# A nanobody against the KTSC domain-containing protein from Polyangium

Target sequence: MQNRRSSIGDQGLPTDWVRPCETEAAEDFPPRVSVTSTSLRSVGYNPEAHELDLEFKDGRLYRYSGVPPEVHDELLHAPSLGRYFLANVRGQYPCERLC

Starting nanobody, numbered sequentially along the chain: QVQLQESGGGLVQAGGSLRLSCAASGYSIDDLDIGWYRQAPGKEREFVAAIDFNGFPDYADSVKGRFTISRDNAKNTVYLQMNSLKPEDTAVYYCAARPYDDPDDAYWGQGTQVTVSS

The predicted pose of the binder on its target:
């Protein structure tokens, strides 16, 4: 409980900044697999396009381009997916937010 | 522990501009979603704008086209440029942040008053 820095008026307002993907994002996206992680919810990869799709716990979805298959495999098998992301993906590949 | 310090509030005439700053300490803004909420007397706090840890912004419909959120990683600071201000923008503006990987761990500034006179 004691991260009492959470509210002025105790509103869970951070959710206003984050919406889960609610569109037809699945229509042409590669499938994502659920993962066990404190920060990530699911991971998808298009090996032909070298595109890594990362869904975070709050439902935001980002696409990283130019990601080799080795990085995708290493991410999925890392002891901590979140730490692997910070060390090896974040800032290493162009990123766009899909939703 | 994240600390957020707002500045830049004040009194401005309708049609004018102000820039709010939110300086973060104790955490890199690279690892935070940071944004602005506002609360007028007798009203519920409402979302204004945010910039996520990857640098992508979001805006409330009421401020789109008038307000711009940005960040300066070297200064560990987020800015809200407010243009074409209206009396209905009058409120206390609060900076808020959360780690992208722990969204239940939110931090709030103390607020800065913005008053827009007609």
């Amino acid at each position: 409980m004691q991260n009492r820095r959470s509210s002025i008026g105790d509103q869970g307002l951070p959710t206003d900044w984050v919406r889960p993907c609610e569109t037809e994002a699945a229509e042409d996206f590669p499938p994502r697999v659920s993962v066990t992680s404190t920060s990530l919810r699911s991971v998808g990869y298009n090996p032909e396009a070298h595109e890594l799709d990362l869904e975070f716990k709050d439902g935001r979805l980002y696409r990283y381009s130019g990601v080799p298959p080795e990085v995708h495999d290493e991410l999925l098998h890392a002891p901590s997916l979140g730490r692997y992301f910070l060390a090896n993906v974040r800032g290493q590949y162009p990123c766009e937010r899909l939703c | 522990q994240v600390q957020l310090q707002e500045s830049g509030g004040g009194l401005v005439q309708a049609g004018g501009s102000l820039r709010l700053s939110c300086a973060a300490s104790g955490y890199s803004i690279d690892d935070l979603d940071i944004g602005w909420y506002r609360q007028a007397p007798g009203k519920e706090r409402e979302f204004v704008a945010a910039i996520d840890f990857n640098g992508f912004p979001d805006y409330a419909d009421s401020v789109k086209g008038r307000f711009t959120i940005s960040r300066d990683n070297a200064k560990n600071t987020v800015y809200l440029q407010m243009n074409s201000l209206k009396p209905e923008d009058t409120a206390v503006y609060y900076c808020a942040a959360r780690p992208y990987d722990d969204p239940d761990d939110a931090y709030w500034g103390q607020g800065t008053q913005v008053t827009v006179s007609s």

All structures and binding effects here are computed estimates that only experiments could confirm.

## Aromatic contacts and the CDR2 face

The first mutant changed the nanobody's I to L at position 34 and Y to S at position 100. I34 had grazed target W17, while Y100 lay against target F56, F85 and L86. The mutant ranked worse. L34 behaved like its predecessor, but S100 only brushed target R60, probably because serine was too small to cover the hydrophobic patch.

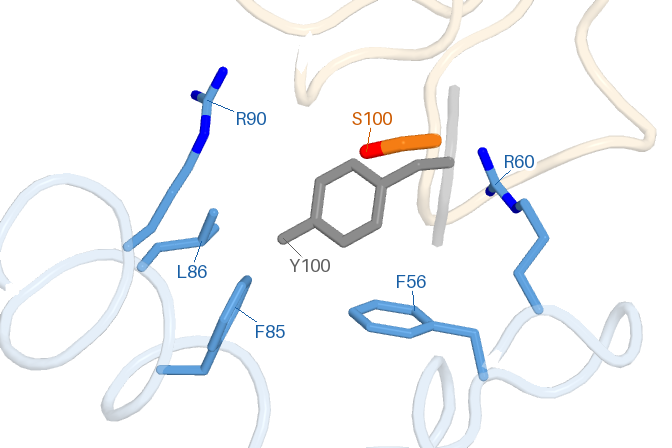
Y to S at position 100 near target F56, F85 and L86, with the old side chain gray, the new one orange and target residues blue. Here and below, any dashes link polar atoms that lie close in one sampled model; some don't hold up in repeat predictions, and the text doesn't count them.

Next came D to W at position 52 and Y to Q at position 107. D52 had hydrogen-bonded to target Y62 and formed a salt bridge with target R97; Y107 had no steady contact. This pair ranked far worse, and the complex could not be modelled reliably. A bulky, neutral ring plausibly fitted poorly in the small acid's place.

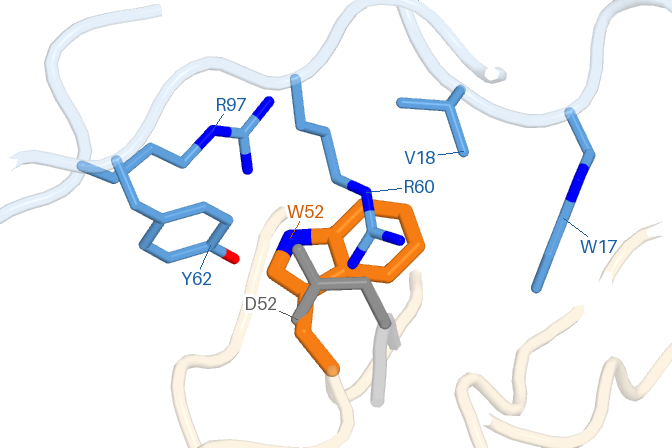
D to W at position 52, with target R60, Y62 and R97.

The third mutant combined F to Y at position 56 with Y to L at position 100. Binder F56 had rested on target Y62, C95, E96 and R97, and Y100 on the hydrophobic patch. It ranked worse. In a shifted pose, Y56 gained backbone hydrogen bonds but left target Y62, and L100 reached only target L86. Lost aromatic packing may have outweighed the new bonds.

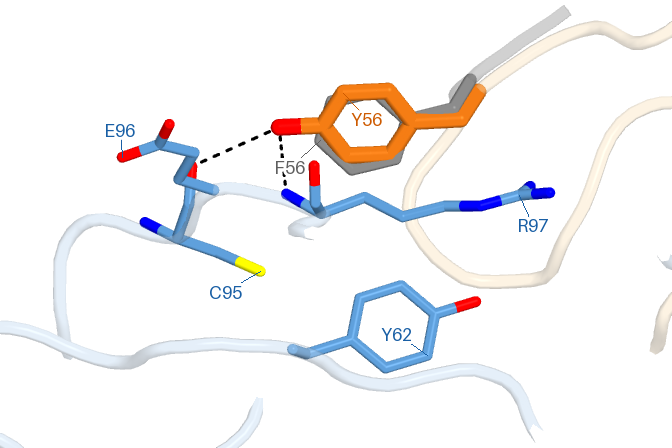
F to Y at position 56, with target Y62, C95, E96 and R97.

## Charged contacts

Starting again from the original, N to E at position 54 was paired with P to A at position 103. N54 had touched target Y62 and hydrogen-bonded to target Y64; P103 had no regular partner. The result ranked better and became the parent sequence. E54 kept those contacts, reached target C95 and formed a salt bridge with target R90. As A103 made no steady contact, the longer, charged glutamate was the likelier cause.

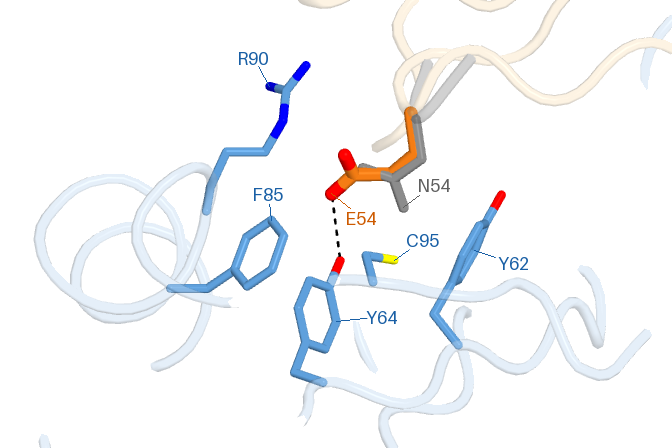
N to E at position 54, with target Y62, Y64, R90 and C95.

The following mutant carried D to A at position 58, A to Y at 97, R to S at 98 and D to S at 105. Binder D58 had paired with target R97, and R98 with target D58. D105 had skimmed target R5, while A97 had no partner. The mutant ranked far worse. Its pose moved, and among the new residues only A58 held a contact, with target W17. Losing salt bridges, including that of E54, probably contributed.

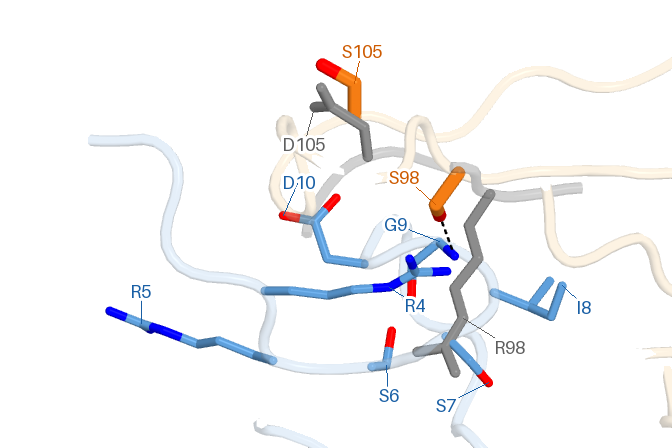
R to S at position 98 and D to S at 105, with target R4 through D10.

Another set was D to A at position 33, D to S at 52, F to L at 56 and R to L at 98. D33, D52 and R98 had formed salt bridges with target R60, R97 and D58, respectively, and binder F56 had covered target Y62 and C95. It too ranked far worse, with no dependable model. Removing charge pairs and a ring together may have left too little to hold the nanobody in place.

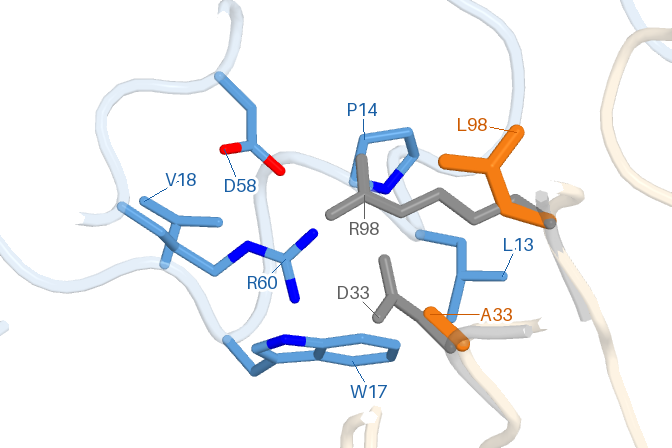
R to L at position 98 and D to A at 33, overlaid on the parent's pose near target P14, W17, D58 and R60.

## CDR3 and the target's helical patch

Y to W at position 100 was then tried with D to N at position 101. Y100 had covered target F56, F85 and L86, and D101 had touched target S39. The ranking was about the same, so the parent sequence stayed. W100 retained the patch, reached target S39 and made a backbone hydrogen bond to target R60, while N101 remained on that serine. Either ring apparently served here.

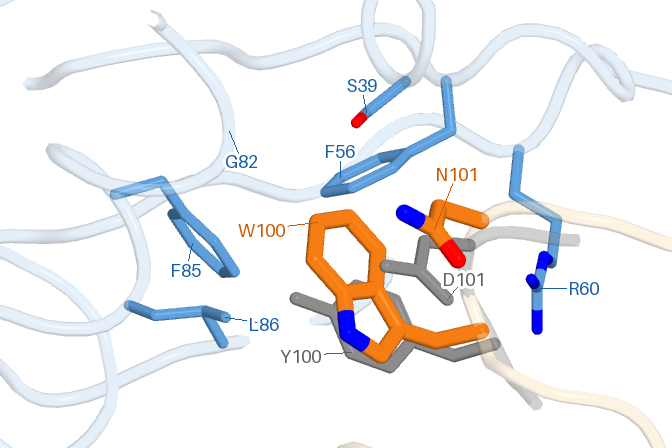
Y to W at position 100 and D to N at 101, with target S39, F56, F85 and L86.

The eighth mutant made D to L at position 31, R to Y at 98 and D to F at 101. D31 had paired with target R90, R98 with target D58, and D101 had touched target S39. It ranked better, and all three substitutions entered the parent sequence. F101 spread across target F56, F85 and L86, while Y98 lay on target P14 and T15. L31 made only light contacts, but binder D30 took over the bridge to target R90. Added hydrophobic burial may have helped, as may removing R98's positive charge from beside target R60.

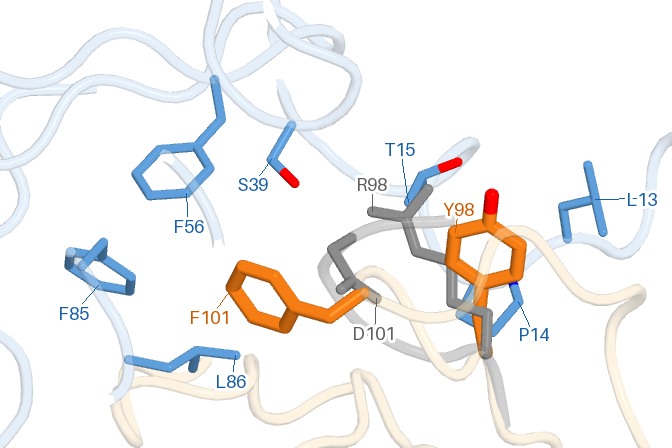
R to Y at position 98 and D to F at 101, with target P14, T15, F56, F85 and L86.

Next were A to V at position 50, F to W at 53, F to L at 56 and F to Y at 101. A50 had touched target W17, binder F53 and F56 had both met target Y62, and F101 had occupied the hydrophobic patch. The combination ranked far worse and gave no trustworthy pose. These modest changes in shape may together have spoiled a close fit.

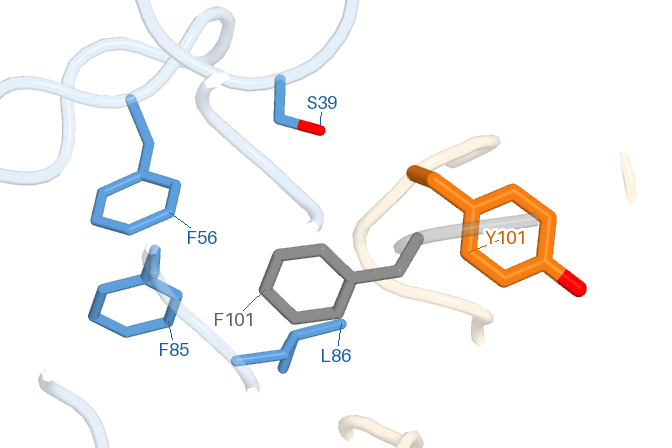
F to Y at position 101, overlaid on the parent's pose with target S39, F56, F85 and L86.

## CDR1 and the neighbouring loops

The tenth mutant introduced D to S at position 33, E to L at 54 and A to P at 106. D33 had paired with target R60, E54 had bonded to target Y64 and R90, and A106 had touched target L13 and P14. This ranked worse. S33 merely brushed target W17, and P106 lost contact. L54 still met target Y62 and R90, but its inability to form glutamate's polar bonds was a likely cost.

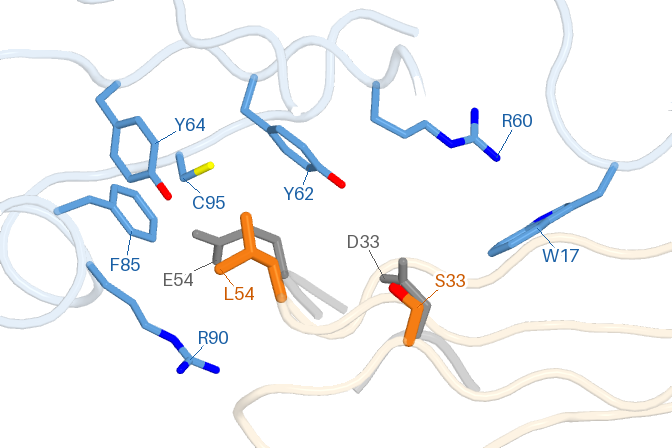
E to L at position 54 and D to S at 33, with target W17, R60, Y62, Y64 and R90.

G to S at position 35 came with A to M at 50, A to G at 97 and F to P at 101. G35 had no partner, A50 had touched target W17, A97 had grazed target P14, and F101 had covered the patch. The mutant ranked far worse. In the altered pose, M50 stayed on target W17, S35 and G97 had no steady contacts, and P101 only skimmed target S39. Removing the ring without a replacement probably hurt.

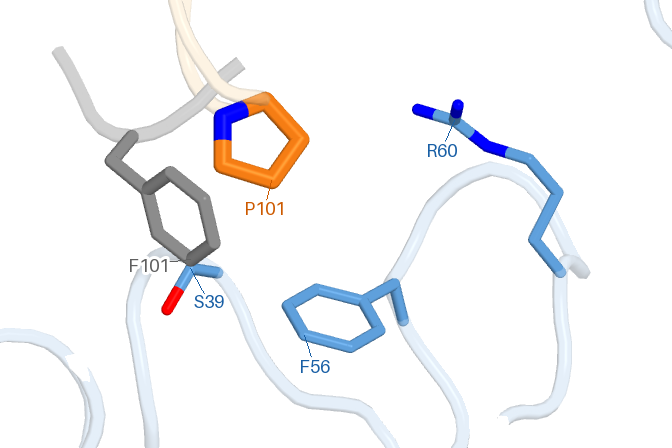
F to P at position 101, with the parent overlaid on the new pose near target S39, F56 and R60.

The next substitutions were I to V at position 29, D to N at 33, Y to W at 100 and F to N at 101. I29 had no partner, and D33 had paired with target R60 while lying near the like-charged target D58. Y100 had contacted target S39, F56 and K57, with F101 on the patch. This mutant ranked better and replaced the parent sequence. The pose shifted, and W100 covered target F56, G82, F85 and L86, leaving N101 on target S39. V29 made no contact and N33 only light ones. Since W100 with N101 had earlier made no difference, the gain probably depended on context, perhaps including relief of the repulsion at position 33.

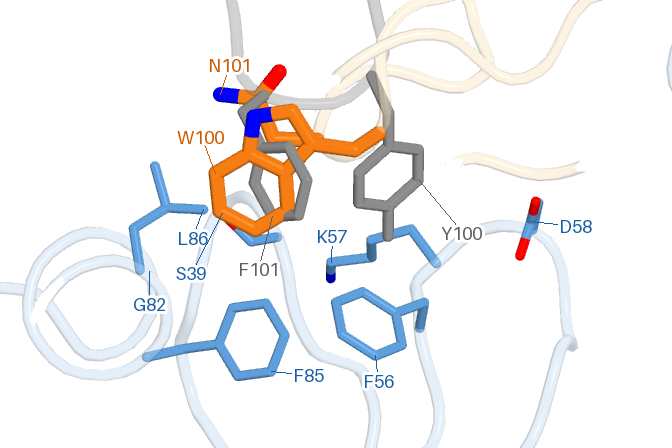
Y to W at position 100 and F to N at 101, with target S39, F56, G82, F85 and L86.

The thirteenth mutant had L to F at position 31, I to L at 34, F to L at 56 and Y to F at 98. L31 and I34 had made only glancing contacts. Binder F56 had lain across target Y62 and C95 to R97, and Y98 had hydrogen-bonded to target D58 and R60. It ranked far worse, without a reliable structure. Losing the ring at 56 or the hydroxyl at 98 could have been responsible.

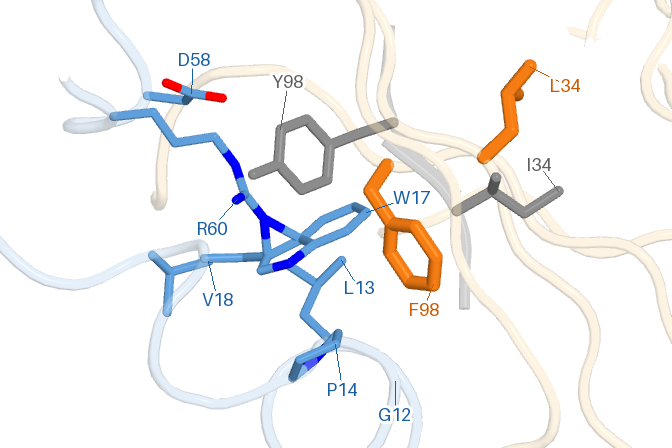
Y to F at position 98 and I to L at 34, with target P14, W17, D58 and R60.

## CDR2 along the target's strands

F to R at position 56 was combined with A to D at position 106. Binder F56 had sat against target Y62 and R97, among others, and A106 had brushed target L13 and P14. The pair ranked far worse. The nanobody moved, and neither new residue held a contact. Arginine may have been repelled by target R97, besides sacrificing the ring's packing.

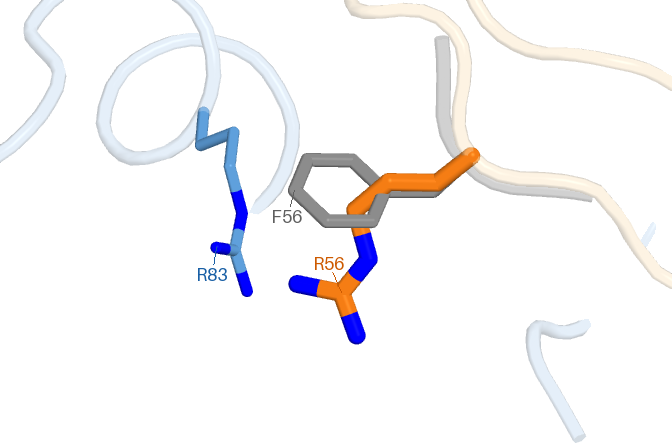
F to R at position 56, with the parent overlaid on the new pose and target R83 drawn.

Then came N to L at position 33, F to I at 53, E to H at 54 and P to M at 57. N33 had lightly met target W17, D58 and R60, and F53 had nestled among target F56, Y62 and F85. E54 had paired with target R90, and P57's backbone had bonded to target R97. This mutant ranked far worse. L33 gained packing, but I53 kept only F85 of those target rings, H54 lacked the salt bridge, and M57 lost the backbone bond. These losses probably added up.

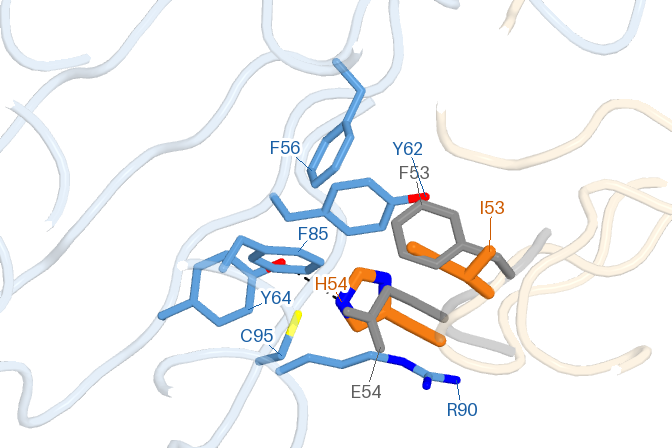
E to H at position 54 and F to I at 53, with target F56, Y62, F85 and R90.

A further mutant made F to H at position 56, D to V at 58, A to I at 96 and Y to L at 98. Binder F56 had spanned target Y62 and C95 to R97, and binder D58 had paired with target R19 and R97. A96 and Y98 had touched target P14, with Y98 also bonding to target D58 and R60. The outcome ranked far worse. After a pose shift, H56 covered less, V58 and L98 made only faint contacts, and I96 made none. The missing polar bonds likely mattered.

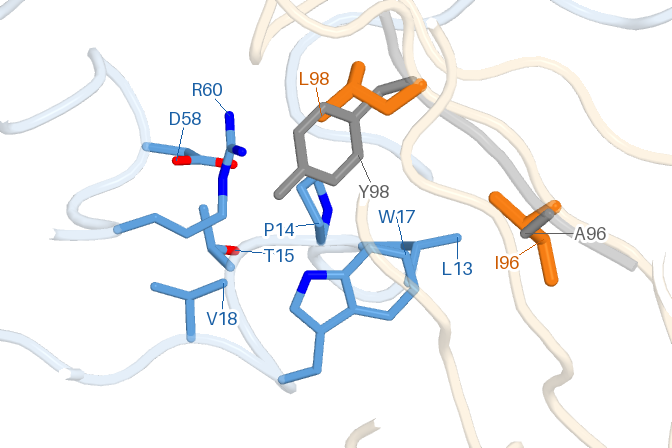
Y to L at position 98 and A to I at 96, with target P14, W17, D58 and R60.

D to N at position 52 accompanied D to H at 58 and D to G at 105. D52 had paired with target R60 and R97, and binder D58 with target R19 and R97; D105 had no partner. The mutant ranked far worse and could not be placed with confidence. Asparagine nearly preserves aspartate's shape, so lost charge beside these arginines was a plausible explanation.

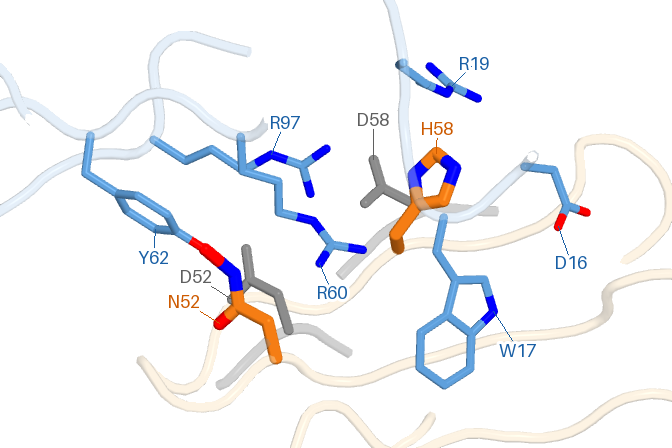
D to N at position 52 and D to H at 58, with target R19, R60, Y62 and R97.

The eighteenth mutant combined E to Y at position 54, P to E at 57, A to M at 96 and N to H at 101. E54 had bonded to target Y64 and R90, and P57 to target R97. A96 had touched target P14, and N101 target S39. It ranked far worse. Y54 packed broadly and bonded to the backbone of target G91, M96 reached target W17, and H101 stayed on target S39. E54's bonds and P57's were lost, although the contacts did not fully explain so large a drop.

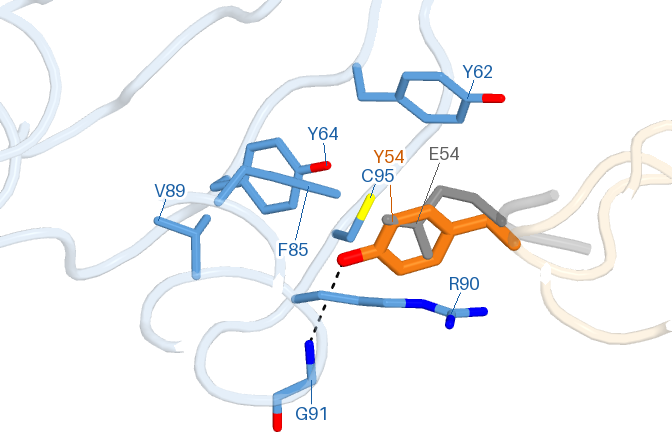
E to Y at position 54, with target Y62, Y64, F85, R90 and G91.

## The whole interface

The best design was the twelfth mutant, which ranked far better than the start and had a confidently predicted interface: QVQLQESGGGLVQAGGSLRLSCAASGYSVDLLNIGWYRQAPGKEREFVAAIDFEGFPDYADSVKGRFTISRDNAKNTVYLQMNSLKPEDTAVYYCAAYPWNDADDAYWGQGTQVTVSS

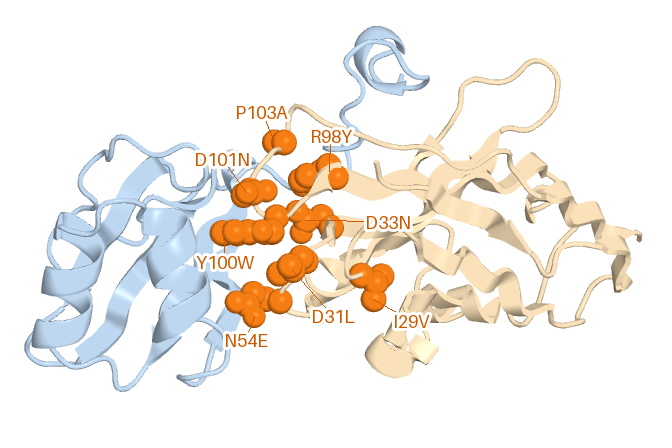
The final complex, with the target pale blue, the nanobody pale orange and side chains that differ from the start as orange spheres.

Most substitutions were tested in groups, so individual preferences remain inferences. The predictions favored acids at binder positions 52, 54 and 58, facing target arginines R19, R60, R90 and R97, with binder D30 also engaging target R90. They favored phenylalanines at binder positions 53 and 56 around target Y62, and a large ring from CDR3, finally W100, over target F56, F85 and L86. Binder Y98 combined packing on target P14 and W17 with hydrogen bonds to target D58 and R60, while binder Y37, F47 and the small A50 surrounded target W17.

For predicted binding, the changes to avoid were neutralizing the CDR2 acids, replacing either CDR2 phenylalanine, removing the tyrosine at position 98, enlarging position 50, and leaving the hydrophobic patch without a CDR3 ring.